Scientist: What is the target, and where is its site?

Colleague: It is D-ribose pyranase from Aeromonas salmonicida. A nanobody is modelled against a helical patch and the neighboring strand and loops. Structures and outcomes alike are computed rather than measured, with each binding change reflecting how a structure predictor rates that variant's interface.

Scientist: The target sequence is: MKRGVLLNAPLSALVAQMGHTDEITVCDAGLPIPAGPERIDLALMAGTPNLQTVLKALLTDLVVEKVIMASEIKLISPDTHQALLDQIETHSLEQGKPIAIEYCLHEEFKTRSRQSKAIVRSGEITPYANLILCAGVAF

The starting nanobody is: EVQLVESGGGLVQTGGSLRLSCTASGSLSDFSRMGWYRQVPGTQYELVAGILSEDRLYYEDSVKGRFTISRDNAKNTLYLQMNSLKPEDTGMYYCAGGRLGQRDVSWGQGTQVTVSS

A model of the two together, with the target as the first chain:
């Protein structure tokens, strides 16, 4: 069997193909997914897998230089927002490089997600619990 | 359909004060969460102050101690008192609210605040 945290075949292939500045969107169950990006649907049922579980699996093998979230998360889902900030900070320390955090309005977030190499759908049901991961380089 | 309307913006000198108001066409009590966002032209929308619950307030670090958010249910109005204003506070200020049982944010149309040197 594959060693390590990330076992999912589509996600493993995606991470292996990521170049500098390529983007991946990780989204809640309700985010509209446009044509263009590869759709990777992991949602089993409401809440499962949650956003943070999917993020943990992706981050194990990915260098990230920037994360984009919708500004609305701060007002509407503040506890989820803080949990995501903590998870990003933990990854920043593990990879040994800072991760910039950027915010835009949800409508602009949806437009930006069209540029992603893939959109990974979780079972998350918390409002505005979506991220765009911008890949960095290990060197 | 509930509309949010901001007022109280304008031109003010550095060190001055402004009080922004936001009124709802319906009842402000329908909003479980309310806040003020701002946008400096060409930049991101930033939550500068929020009422996240009856006992939980949020302030962006750059405005702490200078701005005060408050809610007056009798007047159906959300306020932002802005003191010791700086040129970097210049921007369009938006009232925003999350209604109980709904996922989407309601937005006002904005009021301009300009702080001169």
């Amino acid at each position: 069997m594959k060693r390590g945290v990330l076992l999912n075949a589509p996600l493993s292939a995606l991470v292996a193909q990521m170049g500098h500045t390529d983007e991946i969107t990780v989204c809640d169950a309700g985010l509209p997914i446009p044509a263009g990006p590869e759709r990777i649907d992991l949602a089993l049922m409401a809440g499962t897998p949650n956003l943070q579980t999917v993020l943990k699996a992706l981050l194990t093998d990915l260098v990230v230089e920037k994360v984009i979230m919708a500004s609305e998360i701060k007002l509407i889902s503040p506890d989820t927002h803080q949990a995501l900030l903590d998870q990003i900070e933990t990854h920043s320390l593990e990879q040994g490089k800072p991760i910039a955090i950027e915010y835009c309005l949800h409508e602009e977030f949806k437009t930006r997600s069209r540029q992603s190499k893939a959109i990974v759908r979780s079972g998350e049901i918390t409002p505005y619990a979506n991220l765009i991961l911008c890949a960095g380089v290990a060197f | 359909e509930v509309q949010l309307v901001e007022s109280g913006g304008g031109l003010v000198q550095t060190g001055g004060s402004l009080r922004l108001s936001c009124t709802a066409s319906g009842s402000l009590s329908d909003f479980s969460r309310m806040g003020w966002y701002r946008q400096v032209p060409g930049t991101q929308y930033e939550l500068v102050a929020g009422i996240l619950s009856e006992d939980r307030l949020y302030y962006e670090d750059s405005v702490k101690g200078r701005f005060t958010i408050s809610r007056d249910n009798a007047k159906n109005t959300l306020y932002l008192q802005m003191n010791s204003l700086k040129p970097e506070d210049t921007g369009m200020y938006y009232c925003a609210g999350g209604r109980l049982g709904q996922r989407d944010v309601s937005w006002g149309q904005g009021t301009q605040v300009t702080v001169s040197s």

Numbering runs sequentially along each chain, with no antibody scheme. What does the first trial, G35Y+R103K, do?

Colleague: Predicted affinity falls sharply. Binder Gly35 in CDR1 grazes target Leu75, while Arg103 in CDR3 forms a salt bridge with target Asp28 and contacts Ile125, Pro127 and Tyr128. The variant cannot be placed reliably, and this trial cannot separate the mutations. The starting design remains the template, our running best.

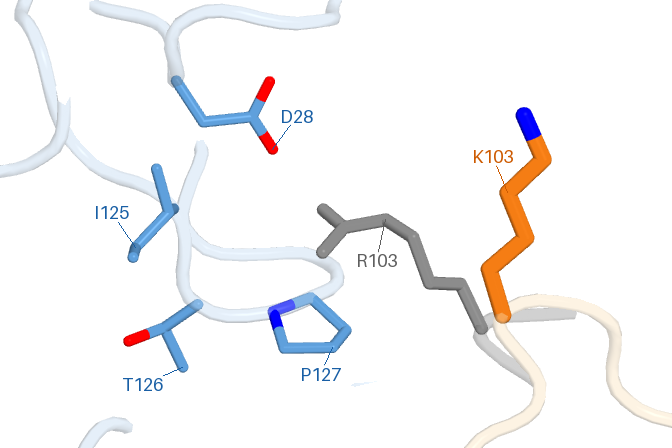
R103K laid onto the earlier pose near target Asp28, Ile125 and Pro127, with the old side chain gray, the new one orange and target residues blue. These views use one predicted model apiece and draw its polar contacts as dashes; some don't hold up in repeat predictions, and the text doesn't count them.

Scientist: What about R33K+L52P?

Colleague: Predicted binding is essentially unchanged, so the template stays. In CDR1, Lys33 keeps arginine's packing against target Leu75 and Ile76 but loses Pro78. In CDR2, Pro52 keeps leucine's contact with target Pro78 but loses Leu75. Together they still cover the same patch, which may explain the tolerance.

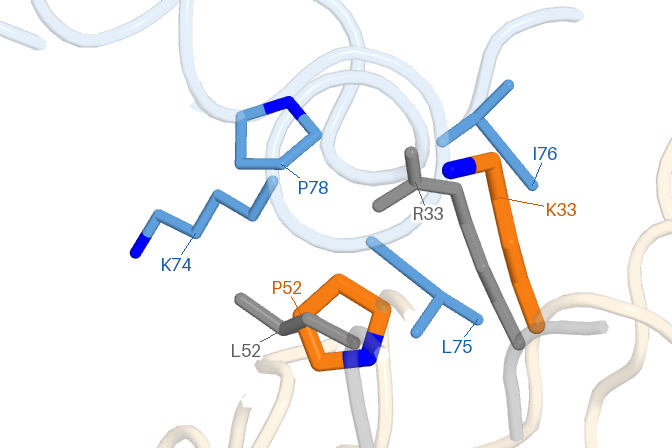
R33K+L52P beside target Leu75, Ile76 and Pro78.

Scientist: And I51L+G98V?

Colleague: Predicted binding is weaker, and the pair is dropped. Position 51 in CDR2 loses its faint contact with target Leu75. In CDR3, Val98 rests against target Leu75 and Ile76, where glycine only brushed Ile76. Binder Asp104 gains a hydrogen bond to target Tyr128, but binder Val105 loses its own, Arg103 loses its salt bridge, and Arg33 leaves target Ile76. The added bulk may displace CDR3.

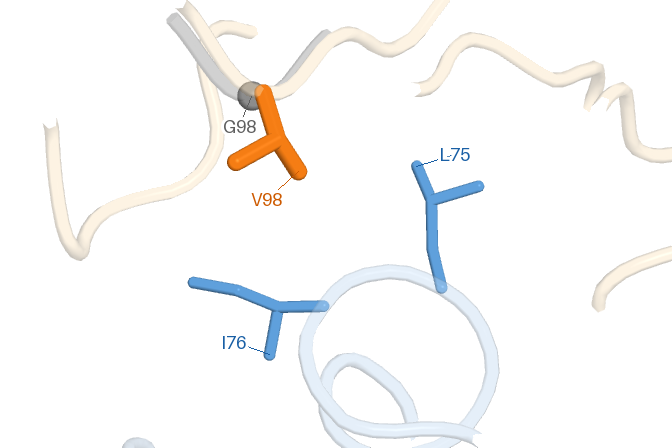
G98V beside target Leu75 and Ile76.

Scientist: How does L52F fare?

Colleague: Predicted affinity rises, and this becomes the template. Like leucine, binder Phe52 lies against target Leu75 and Pro78, but its broad ring plausibly covers that nonpolar surface better. Binder Tyr37 also gains a hydrogen bond to the target's Leu75 backbone, although binder Tyr45 loses its bond to target Ser71 and binder Arg56 leaves target Pro78.

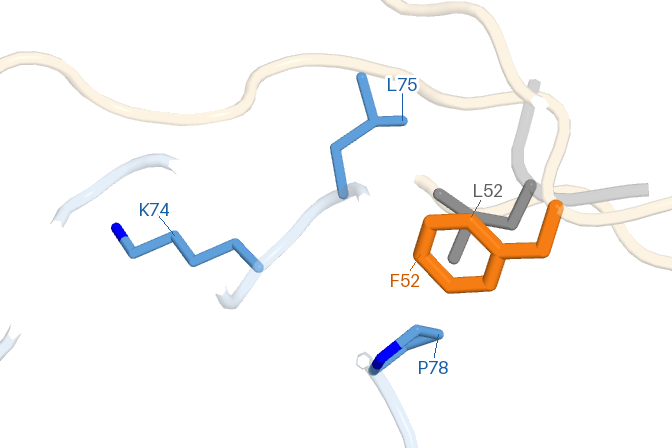
L52F beside target Lys74, Leu75 and Pro78.

Scientist: What happens with G35L?

Colleague: It is predicted to be severely damaging, so Gly35 stays. No dependable complex emerges. Leucine might seem a natural partner for target Leu75, but the binder glycine's slight contact may mark a space too tight for a large side chain.

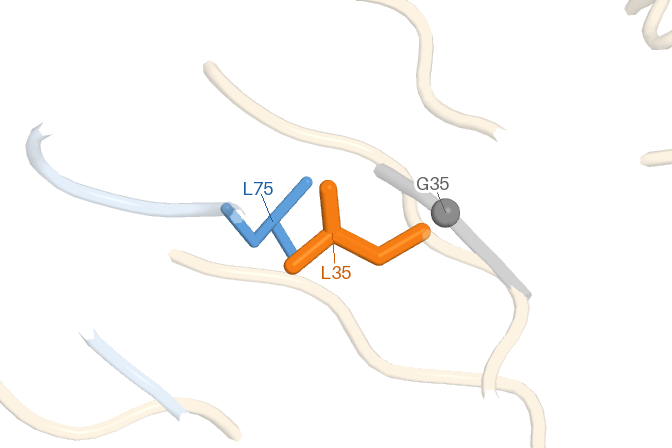
G35L laid onto the earlier pose near target Leu75.

Scientist: And R33K alone?

Colleague: Predicted binding is improved, and Lys33 joins the template. Both side chains lie against target Leu75 and Ile76, and lysine gives up the hydrogen bond that arginine now makes to the Ile76 backbone. The contacts do not explain the gain. The earlier, neutral trial paired this mutation with binder Pro52, so context may matter.

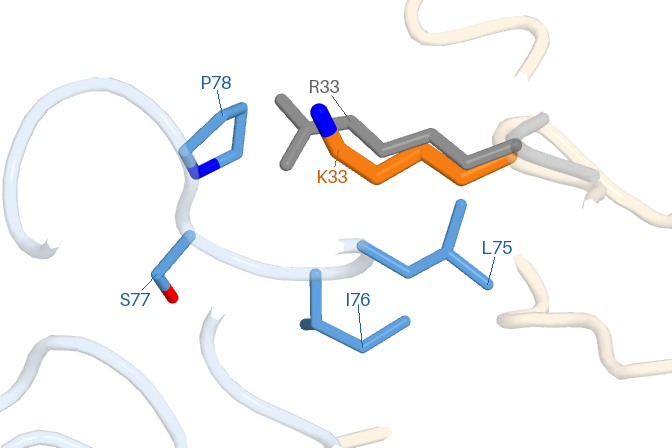
R33K beside target Leu75, Ile76 and Pro78.

Scientist: What does K33L+D104I do?

Colleague: Predicted binding is much weaker, and neither is kept. Binder Lys33 sat against target Leu75 and Ile76, and Asp104 in CDR3 skimmed target Tyr128. Swapping both charges for branched hydrophobic groups leaves no trustworthy pose, and either could be responsible.

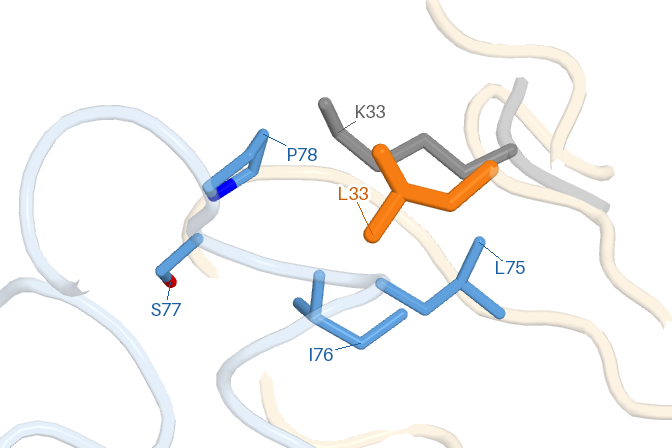
K33L laid onto the earlier pose near target Leu75, Ile76 and Pro78.

Scientist: How about R103N?

Colleague: Predicted affinity holds about level, and the template keeps arginine. The shorter, neutral Asn103 loses the salt bridge to target Asp28 and the hydrogen bond to Ile125's backbone. It retains packing on target Pro127 and a backbone hydrogen bond to Tyr128, so the salt bridge appears dispensable.

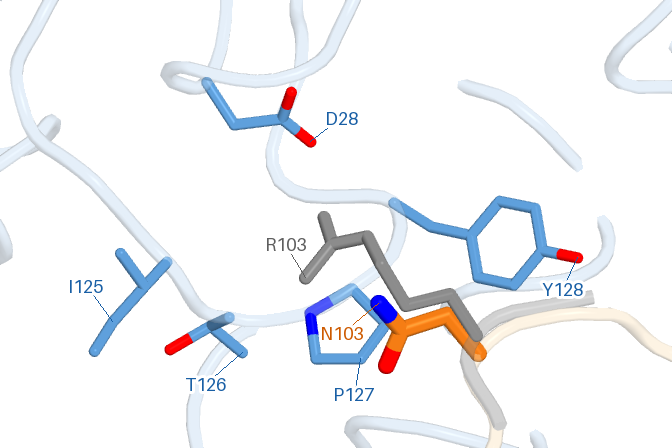
R103N with target Asp28, Ile125, Pro127 and Tyr128.

Scientist: And F52P+V105M?

Colleague: Predicted binding is reduced, so the template stands. Binder Pro52 touches target Pro78 but loses Leu75, while binder Arg56 regains Pro78. In CDR3, Met105 keeps valine's contacts with target Glu72 and Ile76 and its backbone bond to Tyr128, but trades Tyr128 packing for Leu75. Losing the phenylalanine ring is a plausible cause, though it is not isolated here.

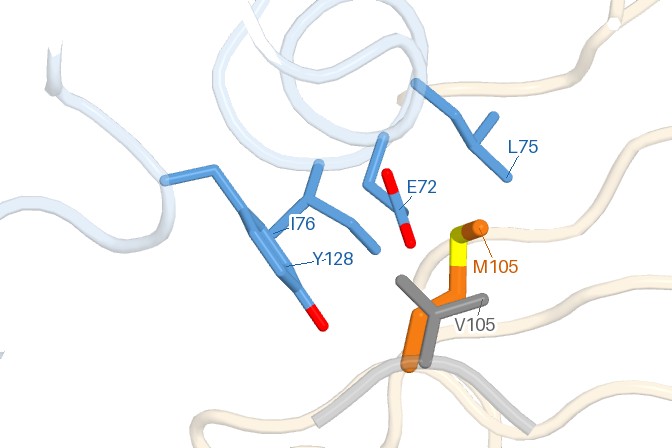
V105M among target Glu72, Leu75, Ile76 and Tyr128.

Scientist: What about V105L?

Colleague: It is predicted to be tolerated, without a gain, and is not carried forward. Leu105 keeps valine's contacts and adds target Leu75, while binder Arg103 loses its backbone hydrogen bond to target Tyr128. Extra hydrophobic contact here brings no evident net benefit.

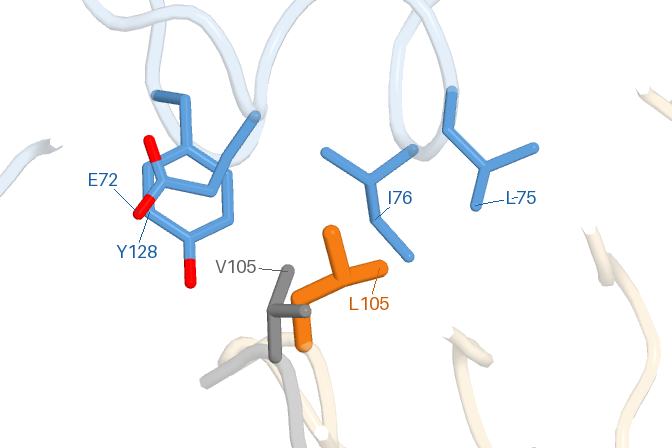
V105L among target Glu72, Leu75, Ile76 and Tyr128.

Scientist: What does G35Y do by itself?

Colleague: Predicted affinity falls steeply, and the mutation is discarded. Glycine's light touch on target Leu75 gives way to a complex that cannot be modelled with confidence, possibly through crowding. Binder Tyr35 could therefore account for the first trial without any help from R103K.

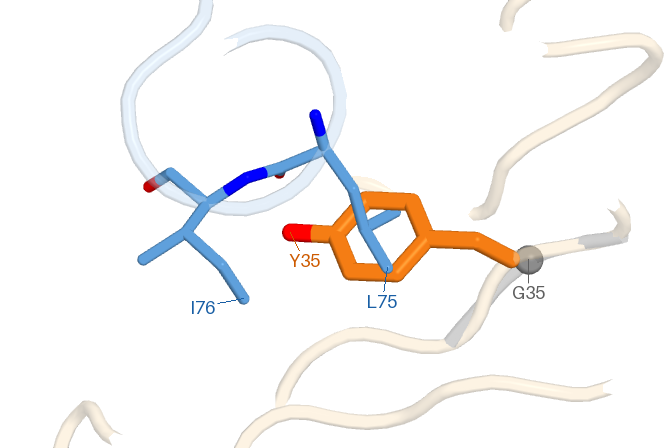
G35Y laid onto the earlier pose near target Leu75 and Ile76.

Scientist: And G35E?

Colleague: Predicted binding is greatly reduced, again with no reliable pose, so glycine remains. Glutamate would bring a charge beside the target's nonpolar Leu75. Since aliphatic, aromatic and acidic replacements all fare badly, size is the likelier common problem.

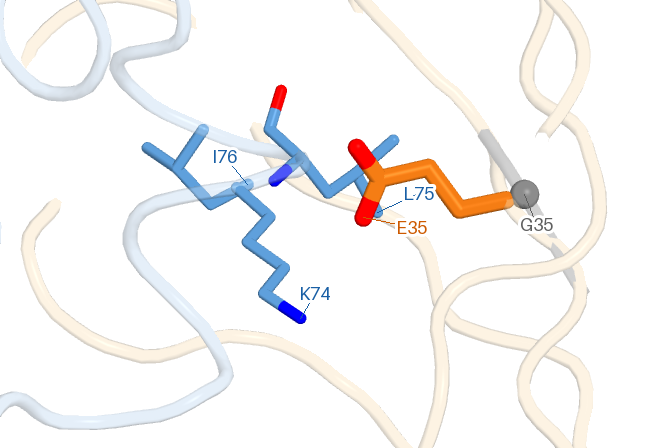
G35E laid onto the earlier pose near target Lys74, Leu75 and Ile76.

Scientist: How does D104G fare?

Colleague: Predicted binding is about the same, and the template keeps Asp104. Either residue only brushes target Tyr128, though with glycine, binder Arg103 loses its backbone bond to that tyrosine. The acidic side chain seems to contribute little.

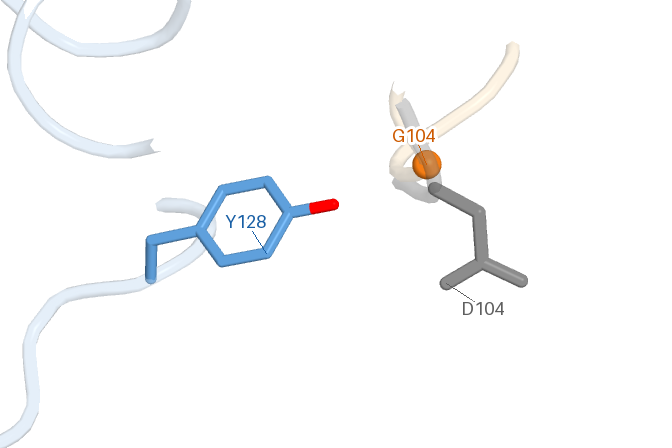
D104G beside target Tyr128.

Scientist: What happens with G50K?

Colleague: This mutation is predicted to be highly damaging and is dropped. Binder Gly50 in CDR2 just reaches target Leu75, and the lysine variant has no credible placement. As at position 35, a long, charged side chain may fill space that the target's leucine needs.

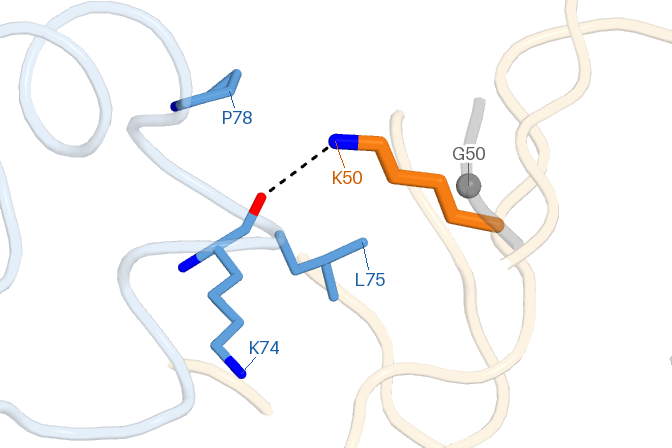
G50K laid onto the earlier pose near target Lys74, Leu75 and Pro78.

Scientist: And Y58H+V105A?

Colleague: Predicted binding is stronger, and both enter the template. Neither tyrosine nor histidine at CDR2 position 58 makes a lasting target contact. Binder Ala105 gives up target Glu72 but keeps packing against Ile76 and Tyr128, along with its backbone bond to Tyr128. Binder Trp107 gains a hydrogen bond to Glu72, while binder Arg103 loses its backbone bond to Tyr128. The smaller alanine may let the glutamate meet the tryptophan, but neither mutation can be credited alone.

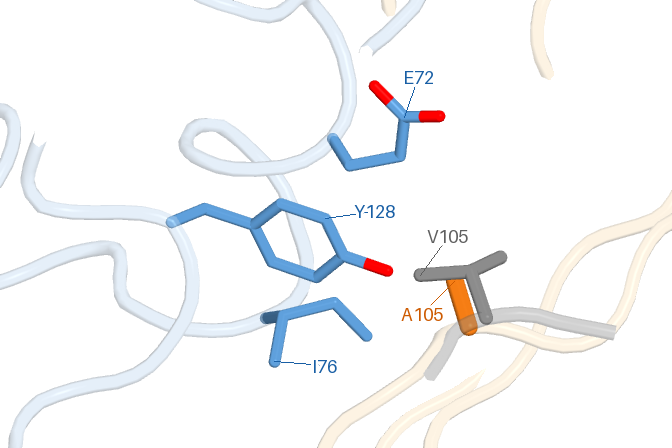
V105A among target Glu72, Ile76 and Tyr128.

Scientist: Which design is best overall?

Colleague: The one carrying R33K+L52F+Y58H+V105A. Its predicted binding is far stronger than the starting design's, and its interface is modelled with confidence.

Its sequence is: EVQLVESGGGLVQTGGSLRLSCTASGSLSDFSKMGWYRQVPGTQYELVAGIFSEDRLHYEDSVKGRFTISRDNAKNTLYLQMNSLKPEDTGMYYCAGGRLGQRDASWGQGTQVTVSS

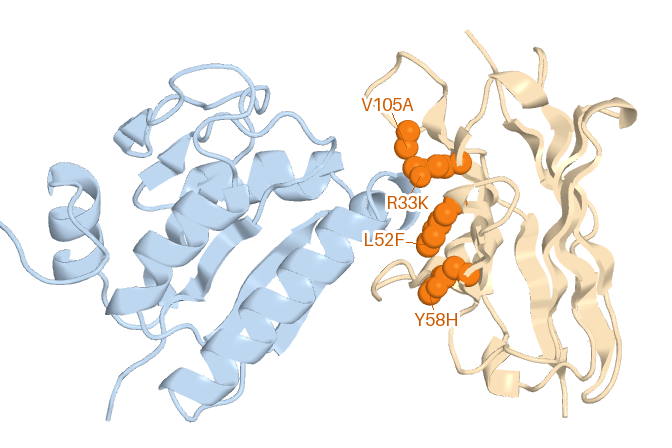
The whole final complex, with the target pale blue, the binder pale orange and side chains that differ from the start as orange spheres.

Scientist: So what does this target want from a binder?

Colleague: The predictions favor close cover of target Leu75, Ile76 and Pro78, using lysine at binder position 33 and an aromatic phenylalanine at 52. At 105, a nonpolar residue meets target Ile76 and bonds through its backbone to Tyr128. Alanine suffices there, at least alongside binder His58.

The framework supplies much of the remaining modelled interface, though no trial varies it. Binder Tyr37 hydrogen-bonds to the backbones of target Ser71 and Leu75, and binder Trp107 to target Glu72. Binder Gln44, Tyr45 and Leu47 add packing. In CDR2, Arg56 pairs with target Asp79, also untested, whereas the charges at binder positions 103 and 104 each appear optional.

Above all, the predictions favor keeping glycine at binder positions 35 and 50, and they disfavor the pairs I51L+G98V, K33L+D104I and F52P+V105M. Target Leu75 seems to need side chains packed around it, with room left where it approaches those glycines.